# Substitutions in an antibody Fv against Pseudomonas acyl carrier protein

The target is acyl carrier protein from Pseudomonas: MDKADISSRIKEIIANKVGVPEGDVSEKSRFIDDLGADSLDLVELMMAVEDEFETVITDDEAESIKTVGQAIDLIFTKAR

The starting Fv, numbered sequentially along each chain: VH: QVQLQQSGAELVRPGTSVKVSCKASGYTSTGDQIQWIKQRPGQGLEWIGVINHVDGYADYNANFKGKATLTADKSSSIVYMQLSSLTSDDSAVYFCARRSPEYGLALAYWGQGTTLTVSS VL: DVVMTQTPLSLPVSLGDQASISCSSSQSLLSSLRGNALHWYLQKPGQSPKLLIYKASNRVSGVPDRFSGSGSGTYFTLKISRVEAEDLGVYFCSQSLQQQATFGGGTKLEIK

Computed backbone of the complex, before any changes:
């Protein structure tokens, strides 16, 4: 998978989970401050990402992710 | 129904290499990570590594670096594991497996296993 | 690496007995995302492992309710309330806390 494909799939997940148009989700978007996610939303988002890519995200990795771009970068590393 | 079909048993000589295959079939392939697990006779299970069958990216247990090489044929949903410089310690059953999102990412889908016998 | 330790190595039973198998881990398996990342498998002779219990306590569809899992963190138990002949084989615990799976050494459930 290239990074553009990963980015598109992750943005779709986020848009669906937080209830915003996909076009309002950018790599700079902060989950809490910009997209209004609470702690349960973040857990559900990370689980949905794990499900999509059939990969394990550790607690340390999940805690380090504050923006959409950081989520994309993590998955790109695991898919590489 | 997700199914993993592995190539047949191998009887090989020490010092050679062998290549075993795992073909995924069934529903969606969007996740596409195939795990490989070793089981020596009468012993436990040891994770070898994982390969993304779409782009061929692989990651390995440090104990299998230099021993196992994972590759993928993107067009056919087949992944391969090559074992090199074979010794009797490599005699085992080798499984491919997939994680299941439905079951908490547990390894829920297993191939039937490929028995490798390295005889002197 | 997460080390998984399983006891006993061999568990002889009579049909109809209760069986109990323990699994411990070198670090907590309690994930903030999914809870306990601990799974139980049965492997019968000549077969691949079959998932029975996921996330410590959840039965896979089709697994009989005589199988139950419990525990959290670093210590987990699989119980079989009335052992049947089809339950015989080797049981493994495994963790999915990390991408690299690790497995307990196995418990052979056999007729005494």
């Amino acid at each position: 998978m290239d990074k553009a494909d990963i980015s598109s799939r992750i943005k779709e997940i986020i848009a669906n989970k937080v209830g915003v148009p996909e076009g309002d989700v950018s790599e700079k978007s902060r989950f809490i401050d910009d997209l209004g996610a609470d702690s349960l939303d973040l857990v559900e988002l990370m689980m949905a990402v794990e499900d999509e890519f059939e990969t394990v995200i550790t607690d340390d990795e999940a805690e380090s992710i504050k923006t959409v771009g950081q989520a994309i970068d993590l998955i790109f590393t695991k898919a590489r | 129904q997700v199914q993993l079909q592995q190539s047949g048993a191998e009887l090989v000589r020490p010092g050679t290499s062998v290549k075993v295959s795992c073909k995924a079939s069934g529903y969606t392939s969007t996740g596409d990570q195939i795990q490989w697990i070793k089981q020596r006779p009468g012993q436990g299970l040891e994770w070898i590594g994982v390969i993304n069958h779409v782009d061929g990216y692989a990651d390995y247990n440090a104990n299998f670096k230099g021993k196992a090489t994972l590759t993928a044929d993107k067009s056919s949903s087949i992944v391969y594991m090559q074992l090199s410089s074979l010794t009797s310690d490599d005699s085992a059953v080798y499984f491919c497996a997939r994680r299941s999102p439905e079951y908490g990412l547990a390894l829920a889908y297993w191939g039937q296993g490929t028995t490798l016998t390295v005889s002197s | 690496d997460v080390v998984m330790t399983q006891t006993p190595l061999s568990l002889p039973v009579s049909l109809g007995d209760q069986a109990s198998i323990s699994c411990s881990s070198s670090q907590s398996l309690l994930s903030s995302l999914r809870g306990n990342a601990l799974h139980w498998y049965l492997q019968k002779p000549g077969q691949s492992p079959k998932l029975l219990i996921y996330k410590a306590s959840n039965r896979v569809s089709g697994v009989p309710d005589r199988f139950s899992g419990s525990g959290s963190g670093t210590y987990f138990t699989l119980k079989i309330s009335r052992v049947e002949a089809e339950d015989l084989g080797v049981y493994f615990c495994s963790q999915s806390l990390q991408q690299q799976a690790t497995f307990g050494g196995g418990t052979k459930l056999e007729i005494k």

Every structure, gain, loss and neutral effect described here is computed rather than measured.

## 1. Heavy Leu105Asp

This substitution is predicted to weaken binding greatly. In the starting design, our first template, heavy Leu105 in CDR-H3 rests against target Glu50 and Val56. Aspartate probably gives up nonpolar contact with the valine while bringing a negative charge near the glutamate. The candidate has no reliable docked structure.

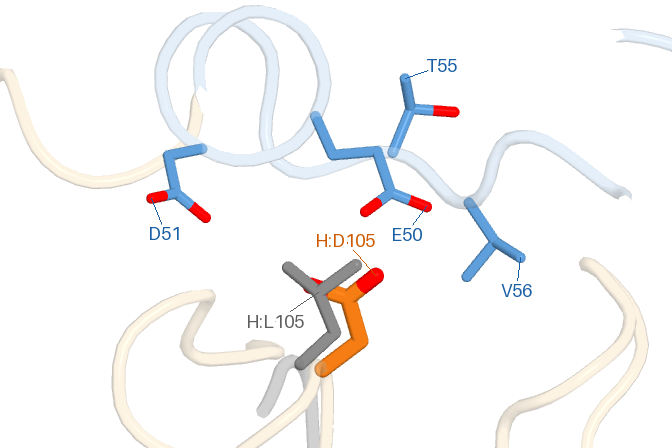
Heavy Leu105Asp is overlaid on the starting pose near target Glu50 and Val56, with the old side chain gray, the new one orange and target residues blue. Each close-up shows one of several predicted models, with close polar atoms joined by dashes; a bond that most other predictions lack is treated as absent in the text.

## 2. Heavy Asp32Tyr, light Arg34Tyr and light Gln98Val

The candidate comes out far behind in the prediction. Heavy Asp32 and light Gln98 only graze the template's target, whereas light Arg34 in CDR-L1 forms salt bridges with target Glu50 and Asp51 and hydrogen-bonds to the Met47 backbone. Losing that charge is the likeliest cause, but with simultaneous changes and an uncertain pose, the blame cannot be assigned.

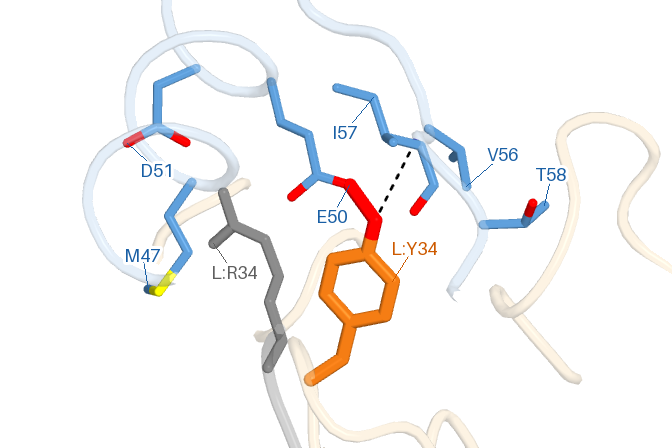
Light Arg34Tyr is shown with target Met47, Glu50 and Asp51.

## 3. Light Ser32Leu

Leucine here is predicted to stabilize the complex. Light Ser32 hydrogen-bonds to target Asp59 through both side chain and backbone. Leucine keeps the backbone bond and lies against target Val43 and Asp59. Nearby, light Leu33 trades target Ala62 for Glu50, and light Arg34 loses its packing against Met47. The added nonpolar surface seems to outweigh the lost hydroxyl, and this candidate becomes the template.

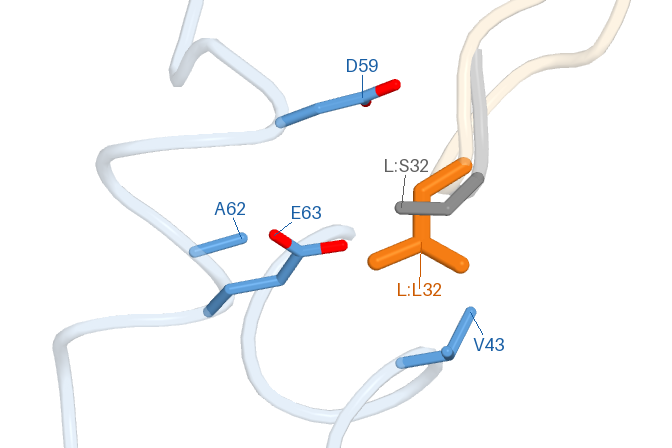
Light Ser32Leu is shown with target Val43, Asp59, Ala62 and Glu63.

## 4. Heavy Gln33Arg, light Gln98Tyr and light Gln99Glu

This candidate is expected to be a stronger binder. Heavy Gln33 in CDR-H1 only brushes the target, while the longer arginine lies against target Thr55 and hydrogen-bonds to the Lys78 backbone. In CDR-L3, light Tyr98 turns a glancing contact with target Thr58 into packing, and light Glu99 keeps glutamine's hydrogen bonds to Thr55 and the Val56 backbone.

Heavy Thr30 and Asn52 also gain hydrogen bonds, to target Glu52 and the Ala79 backbone respectively. The individual contributions are not separated here, and all three substitutions enter the template.

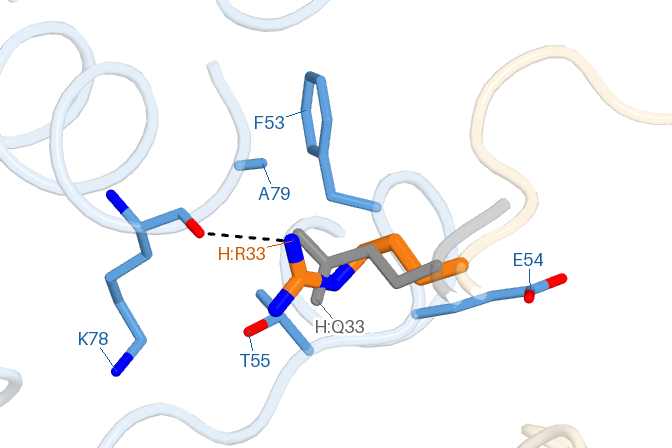
Heavy Gln33Arg is shown with target Glu54, Thr55, Lys78 and Ala79.

## 5. Light Arg34Gly

Glycine is predicted to destabilize the complex severely. With no side chain, it cannot replace arginine's salt bridges to target Glu50 and Asp51, and it may also loosen the loop. No convincing pose emerges. This lone change supports the suspicion from candidate 2 that light Arg34 anchors the Fv to an acidic helix.

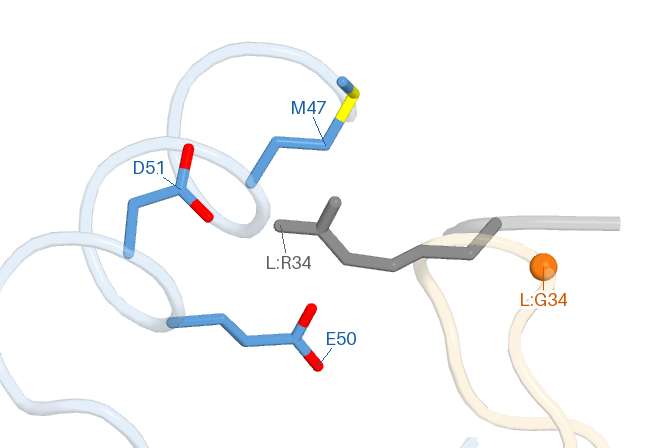
Light Arg34Gly is shown with target Met47, Glu50 and Asp51.

## 6. Light Leu33Gln, Arg34Val and Tyr98Arg

A much weaker binder is expected. In the template, light Leu33 sits against target Val43, Met46, Glu50 and Ile57, a largely nonpolar patch that glutamine probably suits poorly. Valine removes the anchoring charge, and arginine replaces the ring beside target Thr58. The pose is unresolved, and losing light Arg34 could alone account for the result.

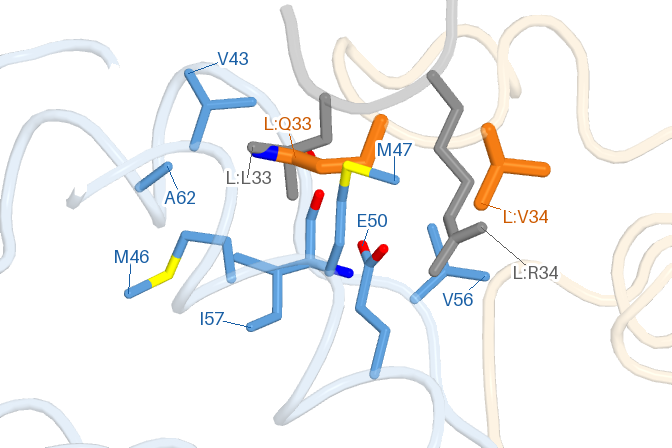
Light Leu33Gln and Arg34Val are shown with target Val43, Met46, Met47, Glu50 and Ile57.

## 7. Light Tyr98Gln

Restoring glutamine leaves predicted binding about the same. Tyrosine's packing against target Thr58 gives way to faint contact with Val56 and Thr58. The ring therefore seems to add little, which points to heavy Arg33, light Glu99 or both as the source of the gain in candidate 4. The template keeps tyrosine.

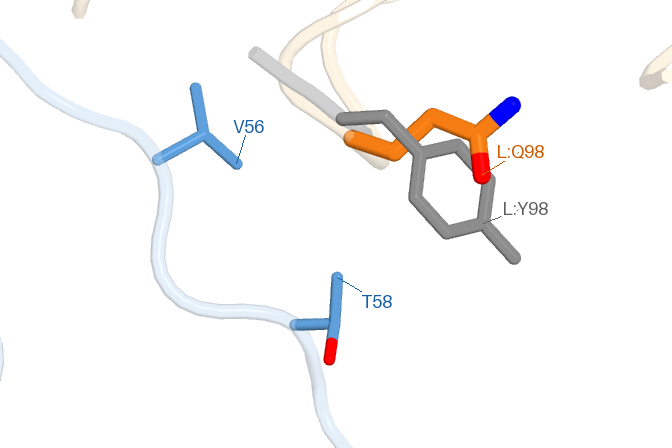
Light Tyr98Gln is shown with target Val56 and Thr58.

## 8. Heavy Arg33Tyr, light Leu33Tyr and light Tyr98Arg

In the prediction, this combination falls far behind. It removes the arginine that reaches the target Lys78 backbone, puts a bulky ring in leucine's place beside target Met46, and adds a charge near Thr58. Disrupting contacts on both chains plausibly costs too much, though no trustworthy pose is available to show which loss matters.

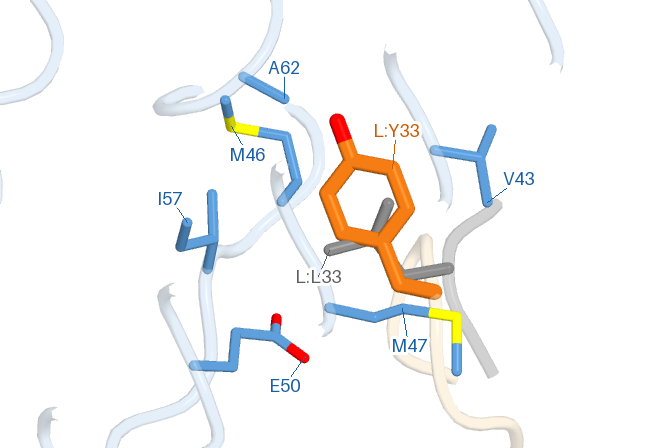
Light Leu33Tyr is shown with target Val43, Met46, Glu50 and Ile57.

## 9. Heavy Asp55Glu, light Leu32Phe and light Leu33Tyr

These substitutions are predicted to weaken binding sharply. Light Tyr33 still touches target Val43 and Met46, but exchanges Glu50 and Ile57 for Asp59 and Ala62. Light Phe32 keeps its backbone bond to target Asp59, while its packing moves from Asp59 and Glu63 to Val43. Heavy Glu55 in CDR-H2 retains target Arg80 and adds Met1.

The neighboring rings may seat CDR-L1 less well. Despite new contacts elsewhere, including a hydrogen bond from light Ser31 to target Asp59, the template stands.

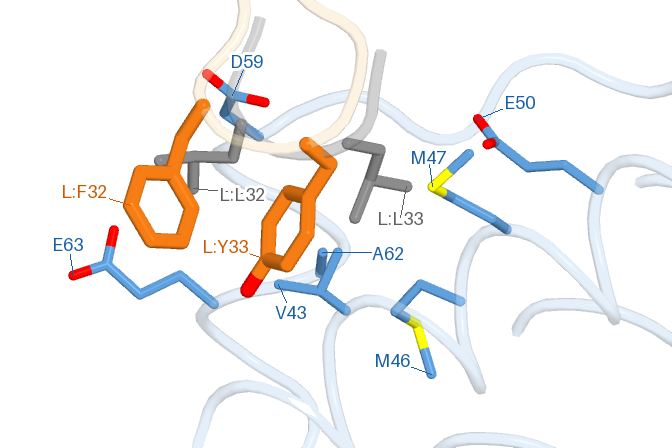
Light Leu33Tyr and Leu32Phe are shown with target Val43, Met46, Asp59, Ala62 and Glu63.

## 10. Light Leu33Thr

Threonine is expected to make a far weaker binder. It touches target Met47 and hydrogen-bonds to Glu50, but loses leucine's contacts with Val43, Met46 and Ile57. Light Leu32 also slips off target Asp59 toward Val43, and heavy Asn52 loses its bond to the Ala79 backbone. This single substitution suggests that a new hydrogen bond is poor compensation for leucine's fit in the nonpolar patch.

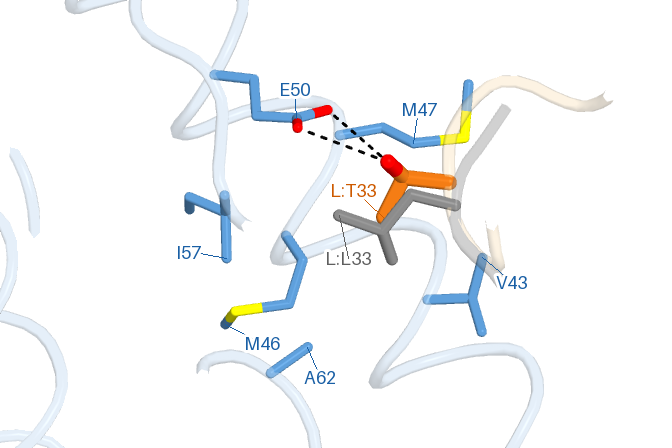
Light Leu33Thr is shown with target Val43, Met46, Met47, Glu50 and Ile57.

## 11. Heavy Asn52Arg, heavy Arg98Glu and light Tyr98Arg

The complex is predicted to be strongly destabilized. Heavy Arg98 forms a salt bridge with target Glu54, so glutamate probably turns attraction into repulsion. Heavy Asn52, which bonds to the target Ala79 backbone, becomes a long cation near Arg80, and light position 98 loses its ring. Without a dependable pose, these remain possible causes.

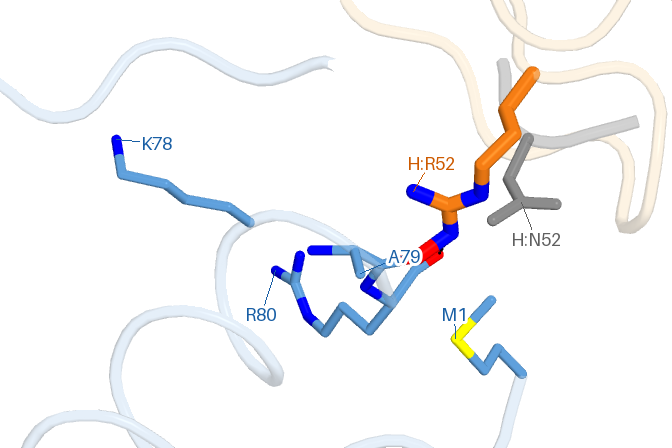
Heavy Asn52Arg is shown with target Lys78, Ala79 and Arg80.

## 12. Heavy Tyr57Phe, light Leu32Ser and light Leu33Phe

This candidate comes out behind in the prediction. Heavy Phe57 lies against target Arg80 just as tyrosine does. Light Ser32 recovers its side-chain bond to target Asp59 but gives up leucine's packing, reversing the favorable change in candidate 3. Light Phe33 keeps leucine's partners and adds target Met47 and Ala62. Broader contact does not rescue the combination, though the ring's own effect is unclear.

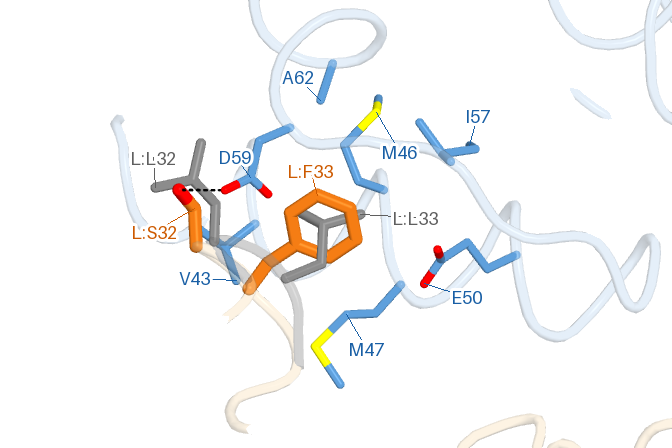
Light Leu33Phe and Leu32Ser are shown with target Val43, Met46, Met47, Asp59 and Ala62.

## 13. Heavy Pro101His, light Leu33Tyr and light Tyr98Glu

Predicted binding weakens greatly. Heavy Pro101 rests against target Asp51 and Glu54 and may help shape CDR-H3, a role histidine would struggle to fill. Light Tyr33 again displaces leucine, and light Glu98 adds negative charge facing an acidic target. The candidate cannot be placed with confidence, so these effects stay entangled.

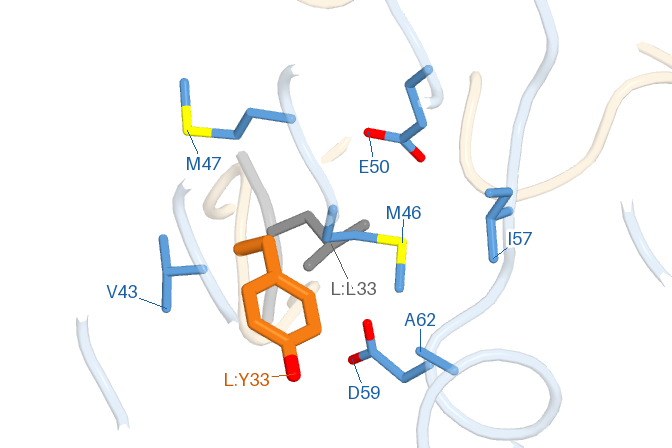
Light Leu33Tyr is shown with target Val43, Met46, Ile57 and Ala62.

## 14. Heavy Ser29Thr, heavy Arg99Lys and light Leu33Phe

Together these are expected to give a much weaker binder. Heavy Arg99 packs against target Val56, which lysine only skims, so matching the charge does not preserve the contact. Heavy Thr29 loses serine's marginal contact with target Glu54. Light Phe33 keeps target Val43 and Met46 and gains Ala62, but now misses Glu50 and Ile57. Heavy Arg33 also loses its packing against target Thr55, suggesting a poorer fit across both chains.

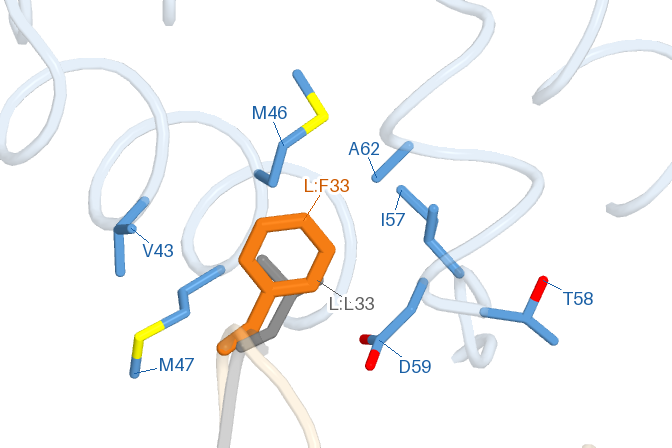
Light Leu33Phe is shown with target Val43, Met46, Ile57 and Ala62.

## 15. Heavy Asp32Pro, His53Arg and Tyr57Phe

This combination is predicted to strengthen binding. Heavy Asp32 holds a negative charge close to target Glu54, whereas proline is neutral and nestles against Phe53 and Glu54. Heavy position 53 makes no lasting target contact as either histidine or arginine, and heavy Phe57 keeps target Arg80. Heavy Arg33 gains a hydrogen bond to target Thr55, and light Glu99 gains packing there.

Replacing repulsion with packing is a plausible explanation, although proline is never tested alone. All three substitutions are kept.

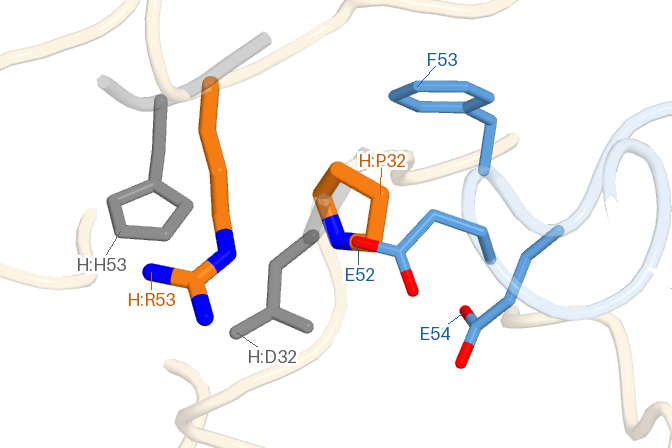
Heavy Asp32Pro and His53Arg are shown with target Glu52, Phe53 and Glu54.

## What this target wants from a binder

Candidate 15 is the best design overall, far ahead of the start in the prediction and with a confidently modelled interface. It carries heavy Asp32Pro, Gln33Arg, His53Arg and Tyr57Phe, and light Ser32Leu, Gln98Tyr and Gln99Glu.

Its sequence is: VH: QVQLQQSGAELVRPGTSVKVSCKASGYTSTGPRIQWIKQRPGQGLEWIGVINRVDGFADYNANFKGKATLTADKSSSIVYMQLSSLTSDDSAVYFCARRSPEYGLALAYWGQGTTLTVSS VL: DVVMTQTPLSLPVSLGDQASISCSSSQSLLSLLRGNALHWYLQKPGQSPKLLIYKASNRVSGVPDRFSGSGSGTYFTLKISRVEAEDLGVYFCSQSLYEQATFGGGTKLEIK

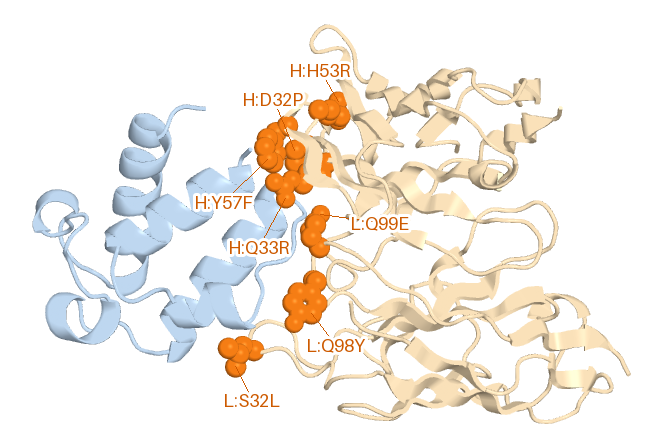
The final complex is shown with the target pale blue, the binder pale orange and side chains that differ from the start as orange spheres.

The predictions favor positive charge facing the target's acidic residues: light Arg34 against Glu50 and Asp51 and, on less direct evidence, heavy Arg98 against Glu54. They also favor leucine at light position 33 against target Val43, Met46 and Ile57, at light 32 beside Asp59, and at heavy 105 against Glu50 and Val56.

Support for the remaining contacts comes from combined changes. Heavy Arg33 and light Glu99 hydrogen-bond to target Thr55 and to exposed backbone, while heavy Pro32, Arg99 and Pro101 pack along target Asp51 to Val56. Heavy Asn52 and Phe57 hold the target's C-terminus. Light position 98 accepts glutamine or tyrosine about equally.

The predictions argue against removing light Arg34, placing acidic side chains near target Glu50 or Glu54, and replacing light Leu33, since every candidate with a polar or aromatic residue there falls behind.